# Editing a nanobody against transcription factor Pcc1

The target is transcription factor Pcc1 from unclassified Candidatus Heimdallarchaeota, possibly just one domain of it.

Target sequence: MISHESSFKMVIECKNSEIAQIISKSLEPENKQVDKNTTISMQVEDHKLIVQLESSSSVSTIRNTIDDIISTISTVESVYKSVKS

Starting nanobody (numbered sequentially, not by an antibody scheme): QVQLQESGGGLVQAGGSLRLSCAASEHINSLYTLGWFRQAPGKEREFVAAILTVFGSTYYADSVKGRFTISRDNAKRTQYLQMSSLKPEDTAVYYCAAEEVISLDPERPDYAYWGQGTQVTVSS

This is the structural model for those sequences.
């Protein structure tokens, strides 16, 4: 497979680089089921996590992958919100 | 480029209510963090409220919690700030803001897009 049909980019702004690394680790592909037609890349730049997804998979497969990513981010966001003074 | 325009400001008596609106010039599917800030004369711009569009999570400054509500119209390019139980201390220019990132620290004032501001004056 040489070409990608869909590209999706998320930038997550965190309080600091340590939290960005924690989210990045939580999103690592080996901890999630990722289909063979999907490429996920992640970069931490200072306090930002950049997640890029490229896929030629079906809409439903891409949606499931994005939902898993969003669920992980939502879990971390909930912890942030609950401990914020 | 996204352009933001506030409306709904004005003069209101203490204890009153106002709803501010912020319209975006373009479709906002890529605008994941929407916020409101305010600036009183001689003070620095301060955070008021934010909403994460993907999660619907809301954040409020302590000084407005319980009195202000941020919301978004999913069908329109518009966000709202409903202000109730207004106090003279709420007098300020209110700015809407938007960012293309999911922010886990939406109180930071480094949003990419800003409106021109709308004056809210609360008299006693």
């Amino acid at each position: 497979m040489i070409s990608h049909e869909s590209s999706f980019k998320m930038v997550i702004e965190c309080k600091n680089s340590e939290i960005a690394q924690i989210i990045s680790k939580s999103l690592e592909p080996e901890n999630k089921q990722v289909d063979k037609n999907t490429t996920i890349s992640m970069q931490v730049e200072d306090h930002k996590l950049i997640v890029q997804l490229e896929s030629s998979s079906s809409v439903s497969t891409i949606r499931n992958t994005i939902d898993d990513i969003i669920s992980t981010i939502s879990t971390v966001e909930s912890v942030y919100k609950s401990v914020k003074s | 480029q996204v352009q933001l325009q506030e409306s709904g400001g004005g003069l209101v008596q203490a204890g009153g209510s106002l709803r501010l609106s912020c319209a975006a010039s373009e479709h906002i599917n890529s605008l994941y963090t929407l916020g409101w800030f305010r600036q009183a004369p001689g003070k620095e711009r301060e955070f008021v409220a934010a909403i994460l569009t993907v999660f619907g999570s809301t954040y409020y400054a302590d000084s407005v919690k319980g009195r202000f509500t941020i919301s978004r119209d999913n069908a329109k390019r518009t966000q709202y700030l409903q202000m109730s139980s207004l106090k003279p201390e709420d007098t300020a220019v209110y700015y809407c803001a938007a960012e293309e990132v999911i922010s886990l620290d939406p109180e930071r004032p480094d949003y990419a897009y800003w409106g021109q501001g709308t004056q809210v004056t609360v008299s006693s």

All structures and binding effects below come from prediction, not from measurement.

## 1. S57R

When you put S57R into the binder, predicted affinity for the target falls sharply. In the starting design, our first baseline, CDR2 residue S57 hydrogen bonds to E77 on a target helix. Arginine might look like a natural partner for glutamate, but the variant cannot be placed reliably on the target. The likely trouble is reach: serine makes its bond at close range, where a long side chain may not fit.

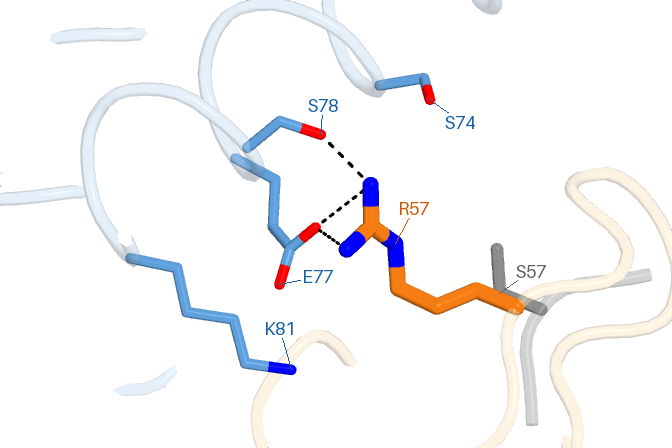
S57R near target S74, E77, S78 and K81, with the old side chain gray, the new one orange and target residues blue. Each close-up shows one of several predicted models, with close polar atoms joined by dashes; a bond that most other predictions lack is treated as absent in the text.

## 2. S103P

The S103P variant is predicted to bind the target far worse than the baseline. S103, in CDR3, rests against target E13 and hydrogen bonds to it, while its neighbors I102 and L104 pair backbone to backbone with the target strand carrying E13. No dependable binding mode emerges with proline. It removes the hydroxyl and restricts the backbone, and either change could upset that pairing.

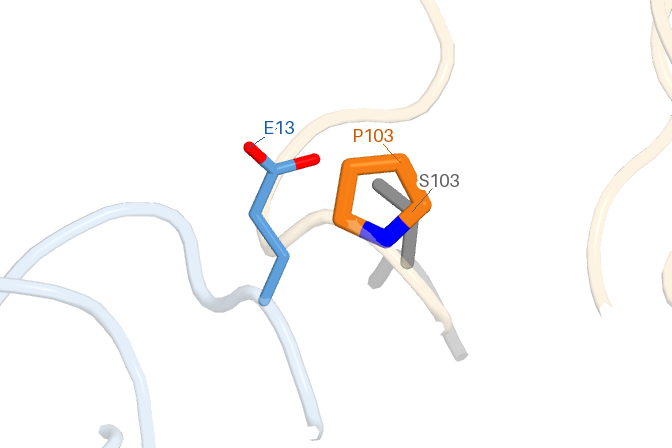
S103P beside target E13, with the variant overlaid on the baseline's pose.

## 3. Y59F

The Y59F mutant is expected to bind much less avidly than the baseline. Y59, in CDR2, hydrogen bonds to target E77 and lies against target K81. Phenylalanine keeps the ring and drops only the hydroxyl, yet the modelled complex becomes uncertain. This suggests that the bond to E77 matters and that ring packing alone cannot replace it.

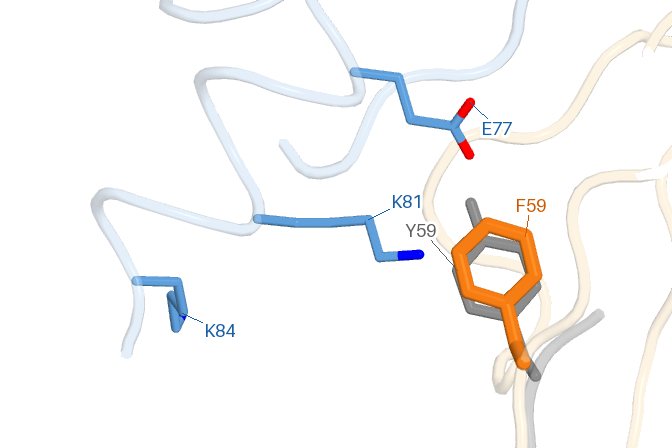
Y59F with target E77, K81 and K84.

## 4. L104I and D110V

Together, L104I and D110V produce much looser predicted binding than the baseline. Both sit in CDR3. L104 nestles among target I12, C14, E77 and Y80 and shares backbone hydrogen bonding with target E13, while D110 holds a negative charge close to that same glutamate.

The variant has no trustworthy pose to inspect. Isoleucine branches nearer the backbone than leucine and may fit that site poorly. Valine should relieve the charge repulsion, but could disturb the loop in other ways. Since the edits come together, neither can be blamed alone.

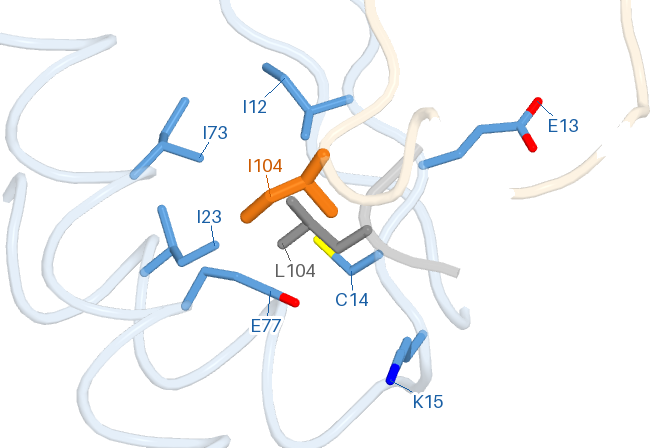
L104I among target I12, E13, C14, K15, I23, I73 and E77.

## 5. S30D and V101T

With S30D and V101T in the binder, predicted affinity holds about level, so the baseline stays. Position 30, in CDR1, makes no lasting target contact as either residue. In CDR3, threonine keeps valine's packing against target V11 and adds a hydrogen bond to target E13. Meanwhile, binder S103 loses its own bond to E13, so the variant may simply trade one donor for another.

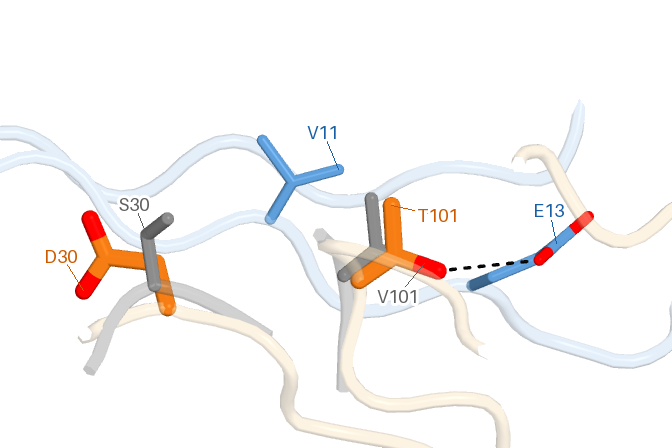
V101T and S30D, with target V11 and E13.

## 6. V101L and D110E

The variant carrying V101L and D110E is predicted to bind better, and it becomes the new baseline. Where V101 touches target V11, the longer leucine also reaches target E13 and K48, whose side chains offer aliphatic stretches to pack against. At binder position 110, aspartate's unfavorable approach to E13 disappears, as the glutamate makes no persistent target contact. Broader packing and reduced repulsion are both plausible contributors, and this design cannot separate them.

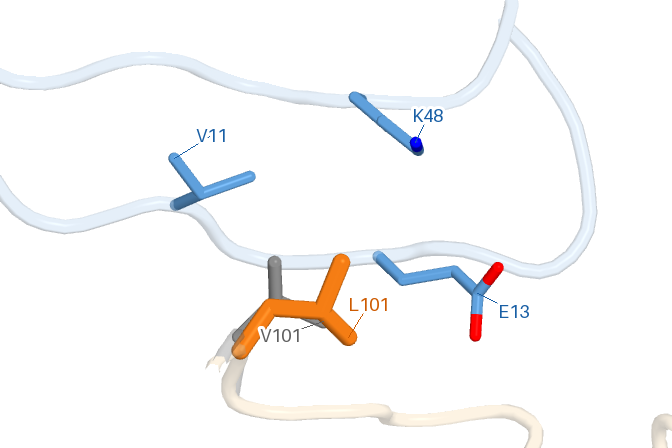
V101L with target V11, E13 and K48.

## 7. P109L

The P109L mutant is expected to bind far less avidly than the baseline. P109, in CDR3, has no regular contact with the target, and leucine only grazes target E13. The losses appear elsewhere in the loop: S103 stops packing against E13, and R108 gives up a hydrogen bond to the backbone of target K15. Proline's rigid ring probably helps hold the loop in shape, so a residue can matter without touching the target.

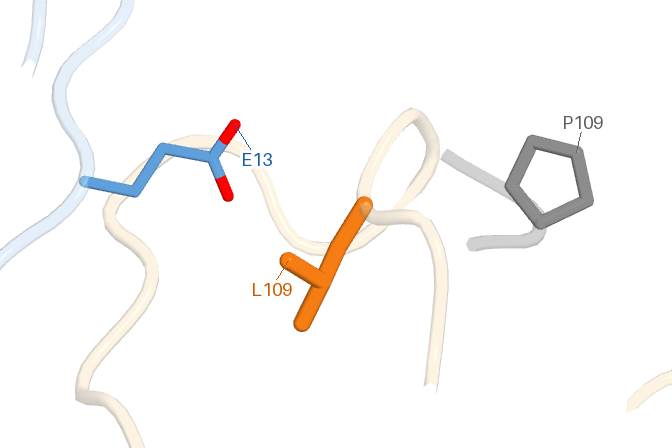
P109L near target E13, with the previous binder overlaid on the new pose.

## 8. D105T

Compared with the baseline, D105T produces looser predicted binding. Aspartate and threonine both lie against target K15 at this CDR3 position. However, binder S103 again loses its packing on target E13, and binder R108 its bond to the K15 backbone. Aspartate's charge may suit the nearby target lysines, or the branched threonine may nudge the loop out of position.

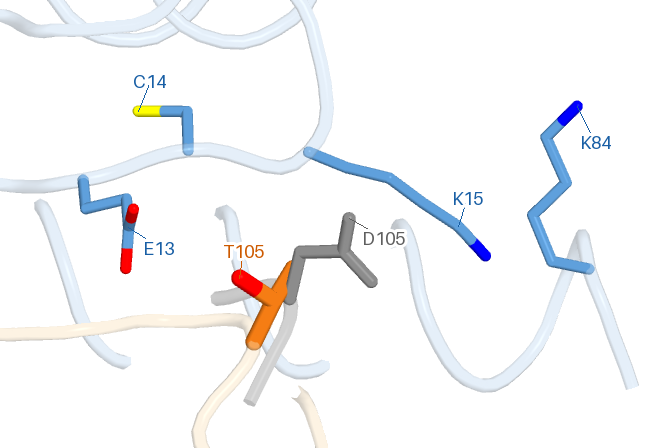
D105T with target E13, C14, K15 and K84.

## 9. T58Q

When you put T58Q into the binder, predicted affinity falls. T58, in CDR2, hydrogen bonds to target K81 through its backbone, and glutamine keeps that bond. The contacts offer no explanation for the drop, and T58 stays.

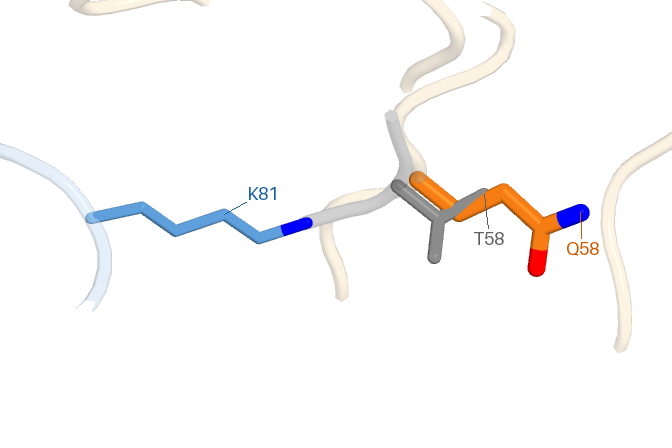
T58Q beside target K81.

## 10. F55L

The F55L variant is predicted to bind better and takes over as the baseline. In CDR2, F55 spreads across I70, I73, S74 and E77 on the target helix, whereas leucine keeps only the contact with S74. The gain therefore isn't explained by more packing. One possibility is that a smaller, nonaromatic side chain lets the rest of the loop settle more comfortably against the helix.

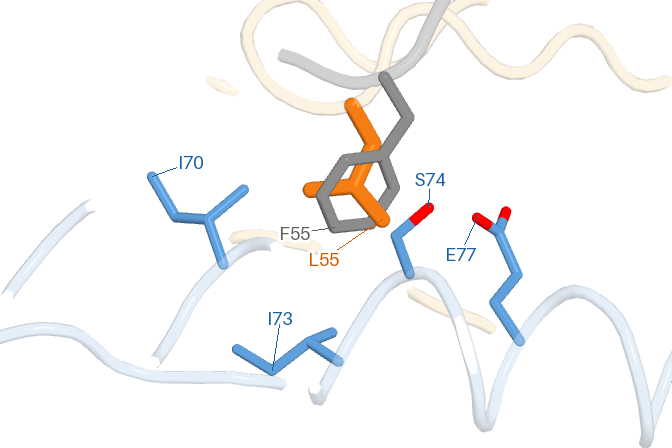
F55L with target I70, I73, S74 and E77.

## 11. N29S

The N29S mutant is expected to bind about as avidly as the baseline. Neither asparagine nor serine engages the target consistently from this CDR1 position, which fits a swap of small polar residues making little difference. The edit is not carried forward.

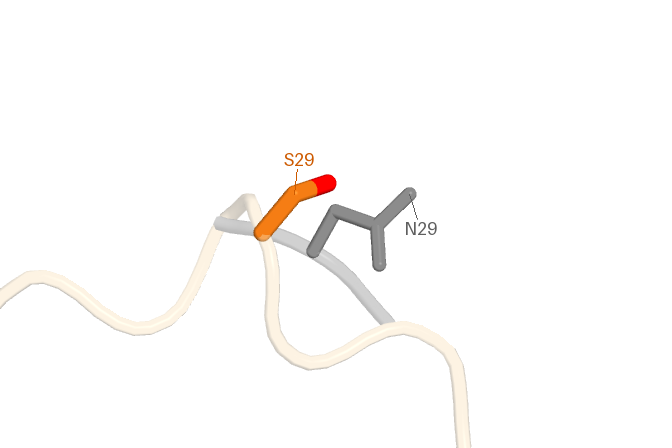
N29S, with no target residue close enough to be drawn.

## 12. T58Q

Tried on the baseline that now carries L55, T58Q produces roughly equivalent predicted binding. The backbone hydrogen bond to target K81 again survives, as you would expect of a bond that doesn't use the side chain. The contacts don't reveal why the edit costs something in design 9 and little here. Glutamine helps in neither setting, so T58 remains.

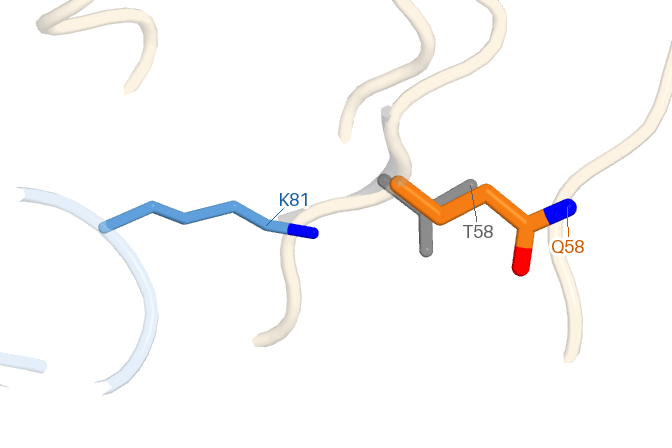
T58Q and target K81.

## 13. S103H

Put S103H into the binder and predicted affinity drops steeply. Histidine still leans on target E13 but lacks serine's hydrogen bond to it. Binder D105 picks up a salt bridge with target K84, which evidently doesn't compensate. Taken with the proline result, this points to a need for a small hydroxyl side chain here. The bond itself may not be the whole story, since design 5 loses it without an overall penalty, though there T101 supplies a replacement.

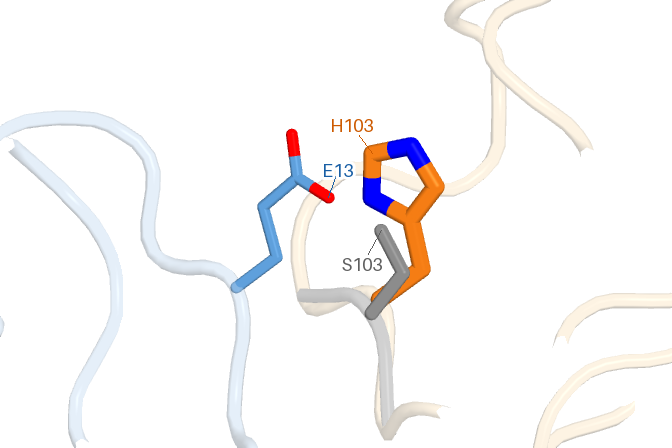
S103H beside target E13.

## 14. L55Y

The L55Y variant is predicted to bind much worse than the baseline. Leucine sits against target S74, while the tyrosine version finds no convincing placement on the target. Position 55 thus seems to prefer leucine, tolerate phenylalanine and reject tyrosine. Size could account for that order, and tyrosine may also push a polar hydroxyl toward the greasy target residues I70 and I73.

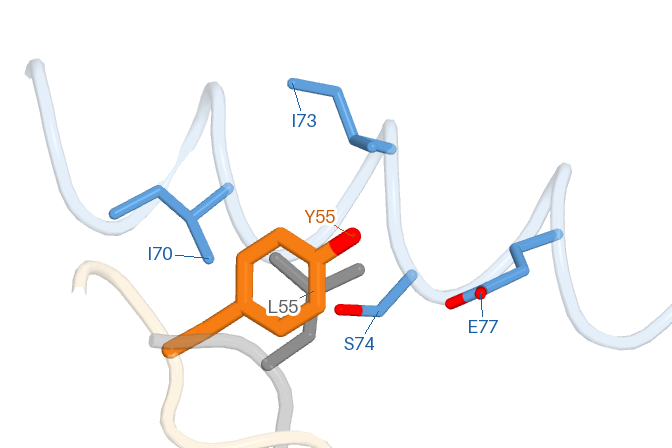
L55Y with target I70, I73, S74 and E77.

## 15. S57N

The S57N mutant is expected to bind far less avidly than the baseline. Asparagine could in principle take over serine's hydrogen bond to target E77, but the predicted pose is unreliable, as it is with arginine. Since a modest neutral residue and a long charged one both fare badly, the site probably depends on serine's small size and hydroxyl geometry.

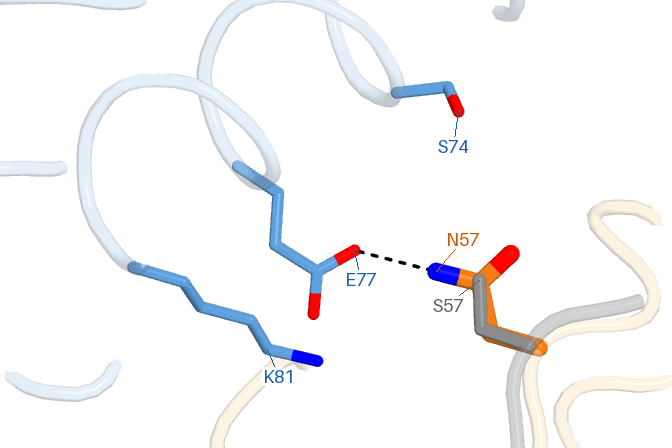
S57N with target S74, E77 and K81.

## 16. E99K

Compared with the baseline, E99K produces tighter predicted binding, and the edit is kept. E99, in CDR3, has no stable target contact, while lysine forms a salt bridge with target E13. Binder R108 also comes to rest against E13, although binder I102 loses its packing on target I12. Reversing the charge next to an acidic target residue is the likely source of the gain.

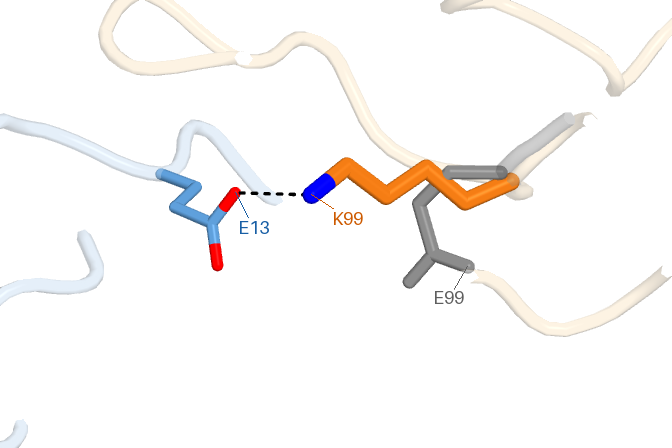
E99K with target E13.

## The final design

The best design overall is design 16, which combines F55L, E99K, V101L and D110E. It has a confidently modelled interface and is predicted to bind far better than the starting nanobody.

Final sequence: QVQLQESGGGLVQAGGSLRLSCAASEHINSLYTLGWFRQAPGKEREFVAAILTVLGSTYYADSVKGRFTISRDNAKRTQYLQMSSLKPEDTAVYYCAAKELISLDPERPEYAYWGQGTQVTVSS

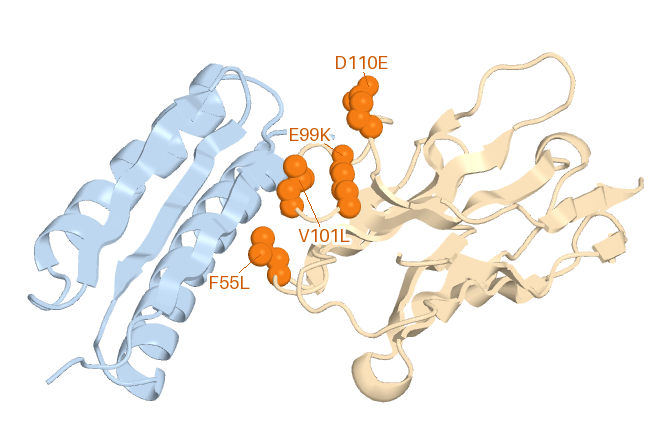
The whole final complex, with the target pale blue, the binder pale orange and side chains that differ from the start as orange spheres.

## What this target wants from a binder

The predictions favor a CDR3 that runs along the target strand, with binder I102 and L104 pairing to the backbone at target V11 and E13. Hydrophobic side chains suit this stretch: L101 against target V11 and E13, I102 against M10, and L104 against I12 and E77. Around target E13, the predictions favor a small hydroxyl at binder position 103 and a positive charge at 99. Binder D105 and R108 engage target K15, with P109 apparently supporting the loop.

On the target helix, the predictions favor CDR2 residues S57 and Y59 as hydrogen bond partners for E77. Binder V54 covers target I70, a moderately sized leucine at 55 meets S74, and Y59 and the backbone of T58 hold K81.

The models argue against enlarging binder S57, stripping the hydroxyl from Y59, placing tyrosine at 55, and the replacements tried at S103, D105 and P109. L104I with D110V is disfavored as a pair, and acidic side chains are probably best kept away from target E13.